Learning what a PRC-barrel protein wants from a nanobody, one substitution at a time

The target was a PRC-barrel domain-containing protein from Archaea, and the binder was a nanobody, with each chain numbered straight through from its first residue.

Target sequence: MVTVSKINGMKVITSDAYTLGEIDGVRMDPNAWKITHLQIDLMEDAIRDLAYKKPLLGSVRICVPVDIVNMFGDVITLKTSLQQLRDSPVCSNKKSDK

Starting nanobody: QVQLVESGGGLVQAGGSLRLSCAASGRTSSILFMGWFRQAPGKERESVAAIDWSDGDTHYADSVKGRFTISRDNSKNTVYLQMNSLKPEDTAVYYCAARALVLSGGGIFLAYWGQGTQVTVSS

Computed backbone of the complex, before any changes:
């Protein structure tokens, strides 16, 4: 039996085969006990191609709803193309986000 | 699959303390979050506390903030709920819960629940 120990660091790939970045966390609604979003630390190319401003202190992290995930495999694939992610919100820095 | 076993419930006077434990076994490496819920008779089950298994970040219901503390022992795959300054309103069955991701077959988010432990706070 293969046990998967961590989701953080898994690469995320769009439906049009664009490498978006890596998982940097998972968000949960603690009242509903429901996983809601994946946090994705964008690669530099994705920051530029989605027209985010690169912050002085590092990277851009976006939050995508789990319902747009196509498959969790060796990589995570999305149902959406790069262009369809253009308006994805930057994640809050709150650790216990709701 | 993950199995959760609660312990530490019982009867305590108002103002007293209890420490609940929940031991996780099985595919524990798949766990993303652990937490505690409670259900009083005639009421909906409600969130009490939760902990992110990767970074230890915590969340508490407003009704228990400052009185309850969730913590973990990674070496034992165990989560604890230290309940201080207990009130009769805290009387409920307390359930341990886990959220996990199993990547077999394309990924599934699973929820696991313990059988519950009774906490009764007398006035």
């Amino acid at each position: 039996m293969v046990t998967v120990s961590k989701i953080n660091g898994m690469k995320v790939i769009t439906s049009d085969a664009y490498t978006l970045g890596e998982i940097d966390g998972v968000r949960m609604d603690p009242n509903a006990w429901k996983i809601t979003h994946l946090q994705i630390d964008l690669m530099e190319d994705a920051i530029r191609d989605l027209a985010y401003k690169k912050p002085l202190l590092g990277s851009v992290r976006i939050c995508v709803p789990v319902d747009i995930v196509n498959m969790f495999g060796d990589v995570i694939t999305l149902k959406t193309s790069l262009q369809q992610l253009r308006d994805s919100p930057v994640c809050s820095n709150k650790k216990s986000d709701k | 699959q993950v199995q959760l076993v609660e312990s530490g419930g019982g009867l305590v006077q108002a103002g007293g303390s209890l420490r609940l434990s929940c031991a996780a076994s099985g595919r524990t490496s798949s766990i993303l979050f652990m937490g505690w819920f409670r259900q009083a008779p005639g009421k909906e089950r409600e969130s009490v506390a939760a902990i992110d298994w990767s970074d230890g970040d915590t969340h508490y219901a407003d009704s228990v903030k400052g009185r309850f503390t969730i913590s973990r022992d990674n070496s034992k795959n165990t989560v604890y709920l230290q309940m201080n300054s207990l009130k009769p309103e805290d009387t409920a069955v307390y359930y341990c819960a886990a959220r996990a991701l199993v990547l077999s077959g394309g990924g599934i988010f699973l929820a696991y629940w313990g059988q519950g432990t009774q906490v009764t706070v007398s006035s």

Nobody has measured how tightly any of these designs bind; the structures and the verdicts alike are computed predictions.

The first candidate carried the substitution F109L, in CDR3 of the starting design. Variant F109L behaved as a badly compromised binder in the predictions, so the starting design remained the current lead. F109 had packed against the target's I35, V66 and F72, a greasy patch. With leucine there, the model could no longer place the complex with confidence. Leucine is also greasy, so the likelier loss is the breadth of the aromatic ring.

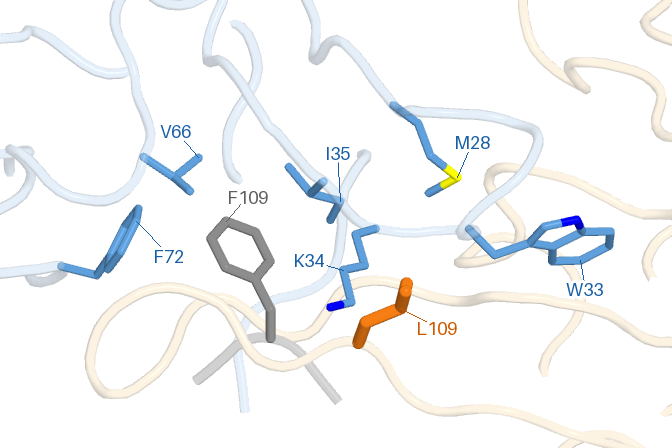
Close-up of F109L, with the old side chain in gray, the new one in orange, and target residues including I35, V66 and F72 in blue. These views use one predicted model apiece and draw its polar contacts as dashes; the text goes by what most predictions agree on, which may be fewer bonds.

Next came W53I, in CDR2. The predicted call: better, and W53I became the current lead. The contacts don't explain why. Neither the tryptophan nor the isoleucine held a steady contact with the target, and the one recorded change was a loss elsewhere: the backbone-to-backbone hydrogen bond between the binder's G106 and the target's F72 disappeared.

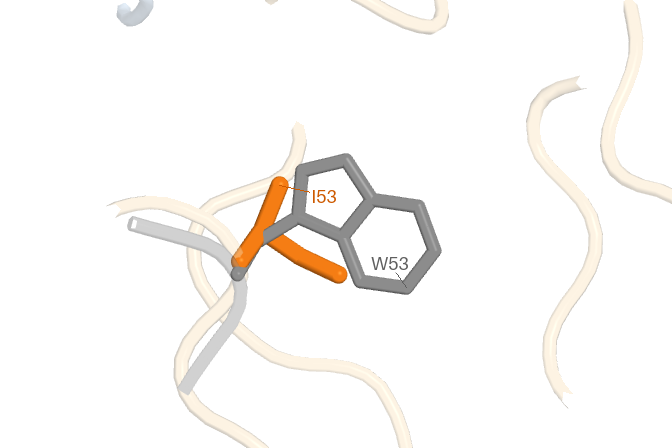
Close-up of W53I, with no target residue close enough to be drawn.

The following candidate put F33P into CDR1 of that lead. Relative to the current lead, F33P was predicted to make the interaction with the target much weaker, and it was dropped. F33 had packed on V26, M28 and I35 of the target. With proline, no reliable placement came out of the model. Proline has no aromatic ring to cover those three hydrophobic side chains, which probably matters here.

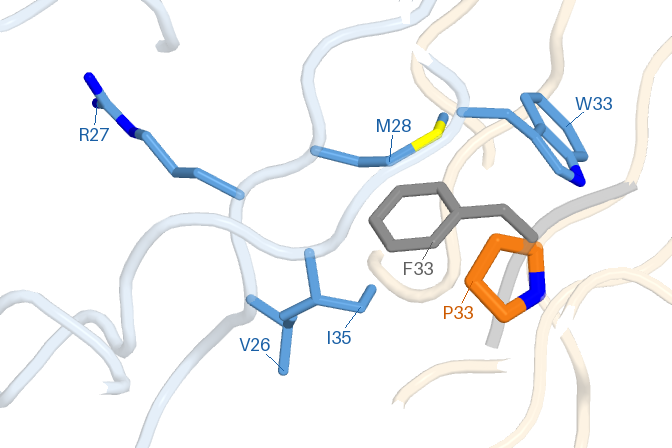
Close-up of F33P, the variant laid onto the earlier design's pose, with target residues including V26, M28 and I35.

Then G106S, in CDR3. Scoring G106S suggested unchanged binding to the target, and the lead stayed as it was. The glycine had only grazed F72; the serine brushed N70, M71 and F72 just as lightly. Nearby, the binder's F33 picked up packing on the target's W33, and G105 formed a backbone-to-backbone hydrogen bond with F72. Those additions brought no predicted gain. Serine is small, so it probably disturbed little.

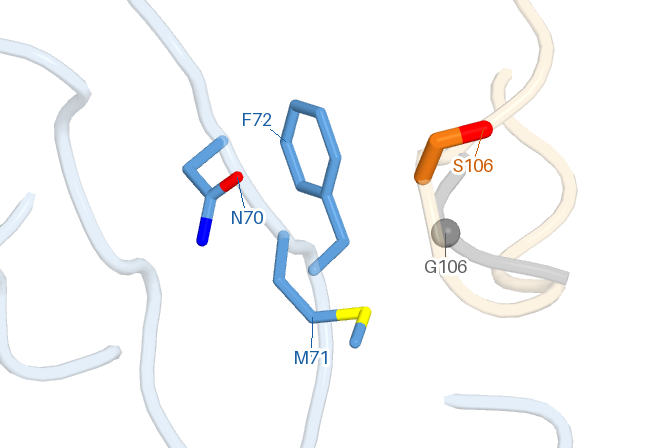
Close-up of G106S, with the target's N70, M71 and F72.

L32F was a substitution in CDR1, right beside F33. Variant L32F behaved as a compromised binder in the predictions, and it was not kept. L32 had packed on the target's V26. The phenylalanine packed instead on V2, V4 and I35, and the whole pose shifted. F33 gained V2 and W33 but let go of V26, and the side chain of S47 gained a hydrogen bond to W33. Against that, H59 came off P30, and A98 lost its backbone hydrogen bond to W33. The larger ring may have pulled the loop toward new neighbors at the expense of established ones.

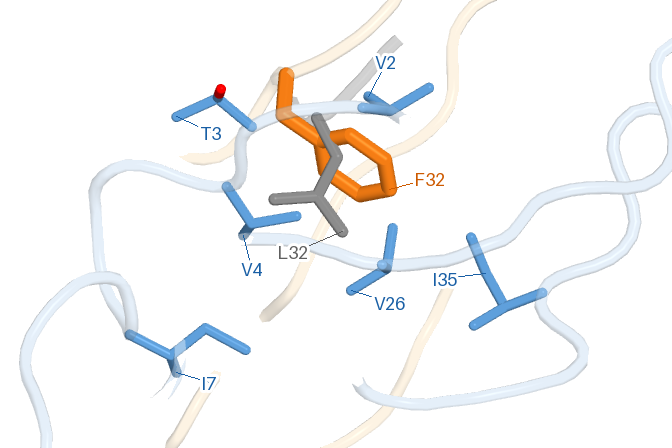
Close-up of L32F, with target residues including V2, V4, V26 and I35.

The next candidate was R99F, in CDR3. The predicted call: far worse, so the lead did not change. The arginine's side chain had made a hydrogen bond to the backbone of the target's W33 while packing on W33 and I35. With phenylalanine, the model lost any confident placement. A bulky, rigid ring may simply fit this spot poorly.

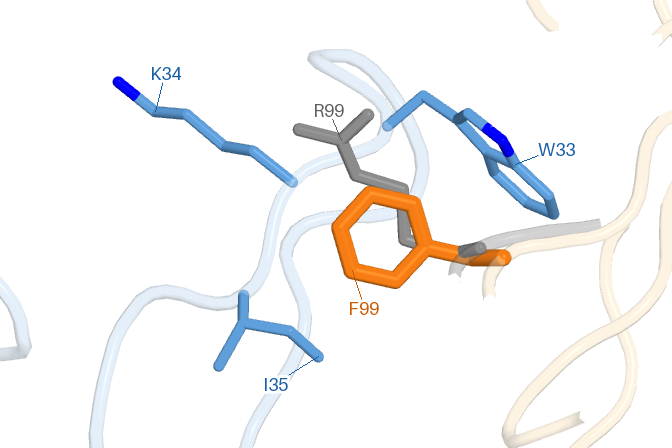
Close-up of R99F, with the target's W33, K34 and I35.

Two substitutions then arrived together: F33L in CDR1 and G106L in CDR3. Relative to the current lead, the pair was predicted to make the interaction with the target much weaker, and neither was carried forward. F33 had covered V26, M28 and I35, while G106 had made only slight contact with F72. Neither new leucine could be placed reliably. Losing the ring at 33 may have contributed, but this candidate can't divide the blame between the two positions.

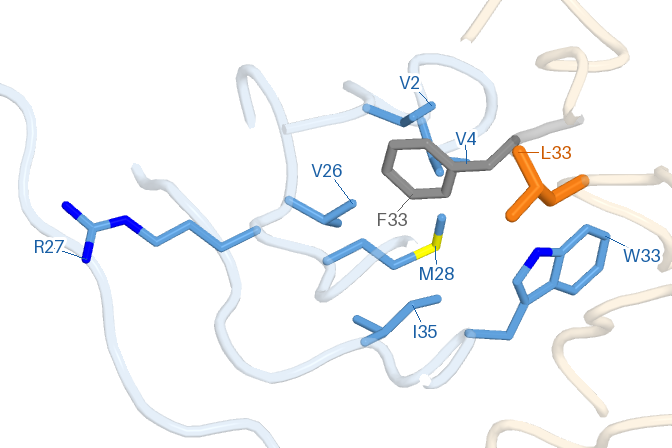
Close-up of F33L, with target residues including V26, M28, W33 and I35.

A97N was another CDR3 substitution. Scoring A97N suggested much poorer binding to the target, and the lead held. The alanine had packed on the target's W33, a large aromatic residue. The asparagine gave no trustworthy pose. It is bulkier than alanine, so crowding is a reasonable guess.

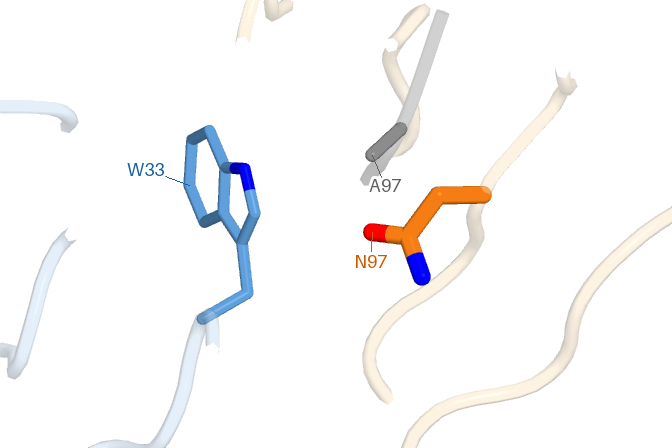
Close-up of A97N, with the target's W33.

F33A returned to CDR1, this time with nothing else changed. Variant F33A behaved as a severely compromised binder in the predictions, and phenylalanine stayed in the lead. Its packing on V26, M28 and I35 was again what stood to be lost, and again the model could not settle the complex. Alanine is nonpolar but very small, which suggests that a greasy character without a large ring isn't enough here.

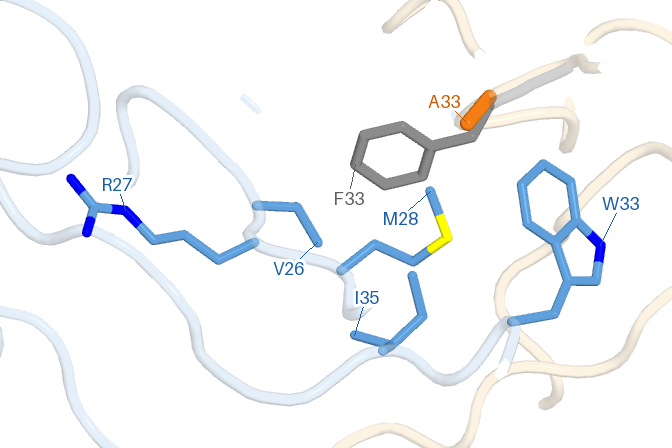
Close-up of F33A, the variant laid onto the earlier design's pose, with target residues including V26, M28 and I35.

S104I was a substitution toward the tip of CDR3. The predicted call: no difference, and serine stayed. S104 had made only passing contact with the target's M1, whereas the isoleucine packed on it properly. That extra greasy contact didn't register as stronger predicted binding, perhaps because M1 is a marginal part of this interface.

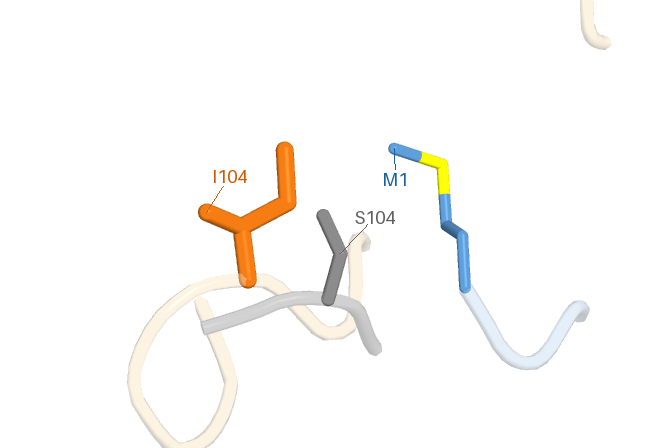
Close-up of S104I, with the target's M1.

A98F came next, also in CDR3. Relative to the current lead, A98F was predicted to make the interaction with the target much weaker, and it was set aside. A98 had contributed through its backbone, with a hydrogen bond to the target's W33. Once phenylalanine was in place, no dependable pose emerged. The large side chain probably crowded a spot that had held a small one.

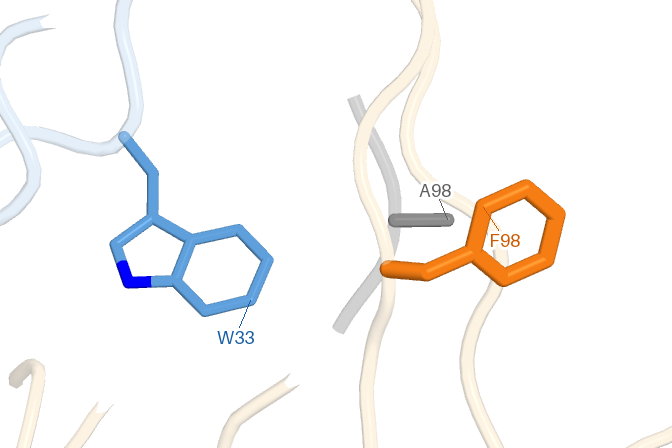
Close-up of A98F, with the target's W33.

Another pair followed: G35L in CDR1 and L103G in CDR3. Scoring the pair suggested much poorer binding to the target, and the lead was unchanged. G35 had sat lightly against W33, and L103 had packed on F72. Neither replacement could be placed with confidence. Glycine has no side chain to cover F72, and leucine adds bulk at 35; either could have done the damage, and the two were not separated.

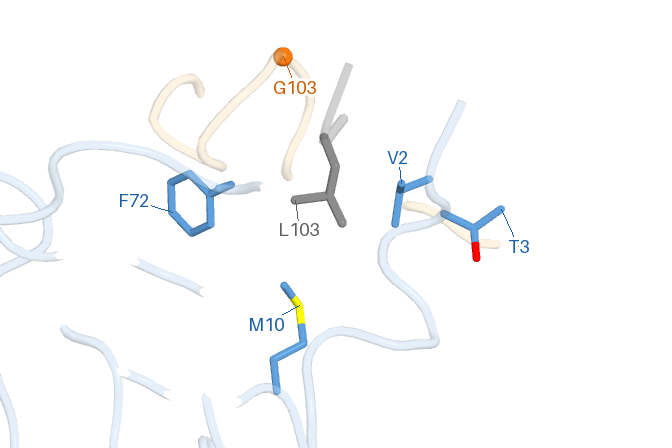
Close-up of L103G, the variant laid onto the earlier design's pose, with target residues including M10 and F72.

S104G went back to the CDR3 tip. Variant S104G behaved as a binder equivalent to the current lead in the predictions, so the lead kept its serine. The slight touch on the target's M1 was gone, with nothing in its place. A contact that weak seems to have been worth little.

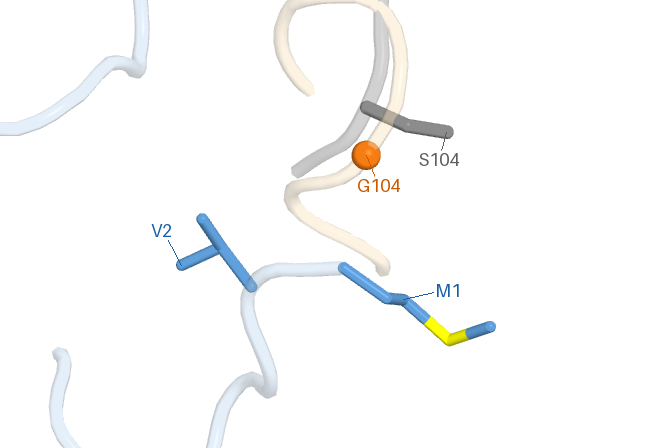
Close-up of S104G, with the target's M1 and V2.

The next candidate combined F33N in CDR1 with G106Y in CDR3. The predicted call: far worse, and both were left behind. F33 had been packing on V26, M28 and I35, and G106 had just reached F72. The model found no confident position for either new residue. Asparagine is polar and has no ring, a poor match for that hydrophobic trio, but the tyrosine may share the blame.

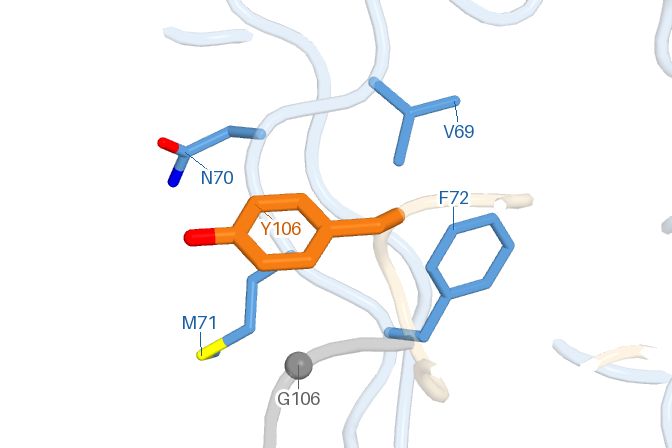
Close-up of G106Y, the variant laid onto the earlier design's pose, with the target's V69, N70, M71 and F72.

R99L revisited CDR3 position 99. Relative to the current lead, R99L was predicted to make the interaction with the target stronger, and it became the new lead. The arginine's hydrogen bond to the backbone of W33 was given up, but the leucine packed on M28, W33, K34 and I35, a wider footprint than before. The pose shifted, G106 regained its backbone-to-backbone hydrogen bond with F72, and L32 lost V26. Phenylalanine is greasy too and had fared badly here, so leucine's smaller, more flexible shape may be what suited this strand.

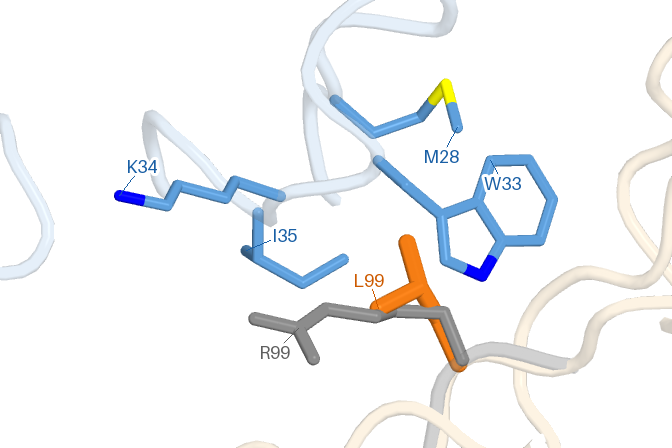
Close-up of R99L, with the target's M28, W33, K34 and I35.

A97W was then tried on that lead. Scoring A97W suggested much poorer binding to the target, so alanine stayed. This time there was a pose to examine. The tryptophan still packed on W33, and D52 gained hydrogen bonds to both the side chain and the backbone of the target's S5, while F37 gained A32. In exchange, F33 lost I35, S47 lost N31 and H59 lost P30. The very large side chain probably wedged the surroundings apart.

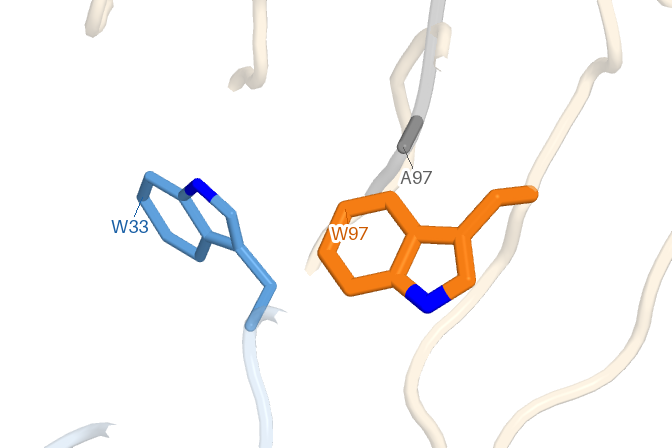
Close-up of A97W, with the target's W33.

The next candidate paired S29D in CDR1 with L101F in CDR3. Variant S29D plus L101F behaved as an improved binder in the predictions, and both were carried into the new lead. S29 had only skimmed the target's K6, and D29 held no steady contact. L101 had packed on I7 and F72; F101 kept both and added M10. The pose moved, too: L103 gained a backbone hydrogen bond to T3, G107 replaced G106 as backbone partner to F72, and F109 swapped V66 for I7. The broader ring at 101 is a plausible contributor, but the two substitutions were never tested apart.

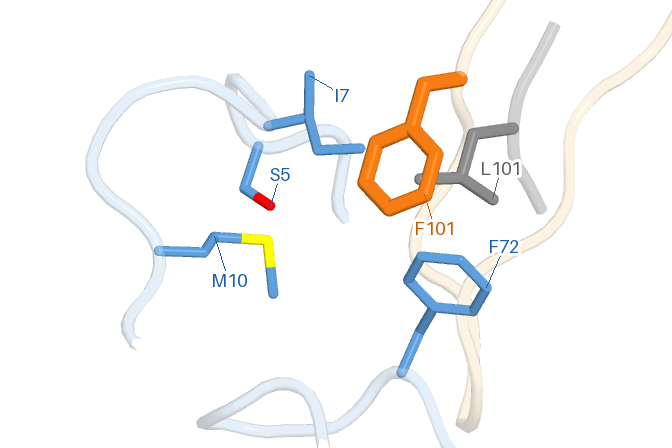
Close-up of L101F, with the target's S5, I7, M10 and F72.

S30G in CDR1 and L110K in CDR3 were added together to that lead. The predicted call: no difference, and neither was kept. S30 had no steady contact; G30 came lightly against the target's V4, and D29 now packed there as well. L103 lost its backbone hydrogen bond to T3. Position 110 had no steady contact before or after, so its new positive charge had no evident partner.

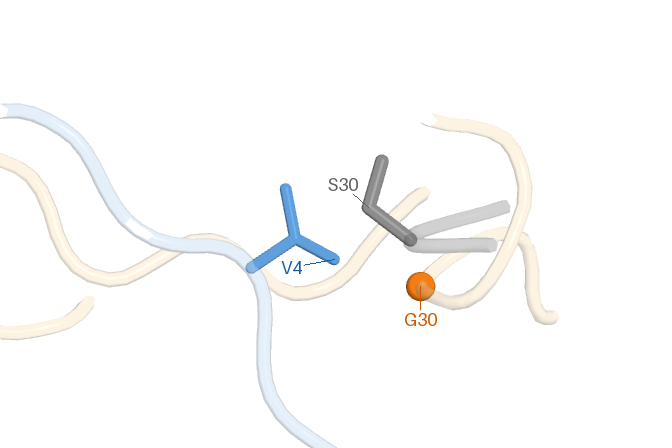
Close-up of S30G, with the target's V4.

That left the lead with S29D, W53I, R99L and L101F as the overall best. It was predicted to be far better than the starting design, with a modelled interface of moderate confidence.

Best nanobody: QVQLVESGGGLVQAGGSLRLSCAASGRTDSILFMGWFRQAPGKERESVAAIDISDGDTHYADSVKGRFTISRDNSKNTVYLQMNSLKPEDTAVYYCAALAFVLSGGGIFLAYWGQGTQVTVSS

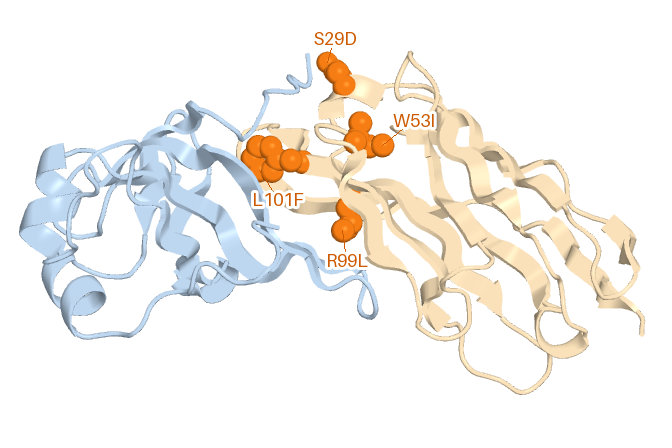
The whole final complex, with the target in pale blue, the binder in pale orange, and the side chains that differ from the start as orange spheres.

So what did this target want from a binder? The predictions favored a greasy surface shaped to the target's W33, its neighbors V26, M28 and I35, and a second patch around I7, M10 and F72. Position 33 called for phenylalanine: proline and alanine each failed alone, and leucine and asparagine failed in pairs. Position 109 favored phenylalanine over leucine. Position 99 favored leucine over arginine, and arginine over phenylalanine, so greasiness alone was no guide there. At 101, phenylalanine looked promising, though its gain came jointly with S29D.

Next to W33, the predictions favored staying small. Alanine at 97 beat both asparagine and tryptophan, and alanine at 98 beat phenylalanine. In CDR1, leucine at 32 was preferred to phenylalanine. Position 106 accepted serine, while its larger replacements were tested only alongside changes at 33. Position 104 tolerated isoleucine or glycine without a predicted gain. Isoleucine at 53 was favored for reasons the contacts don't show. The polar contacts from S47 to the backbone of P30 and from D57 to S96 appeared in the final model, but neither residue was varied, so their worth remains open. The main things to avoid were shrinking the rings at 33 and 109, and forcing bulk into 97 and 98.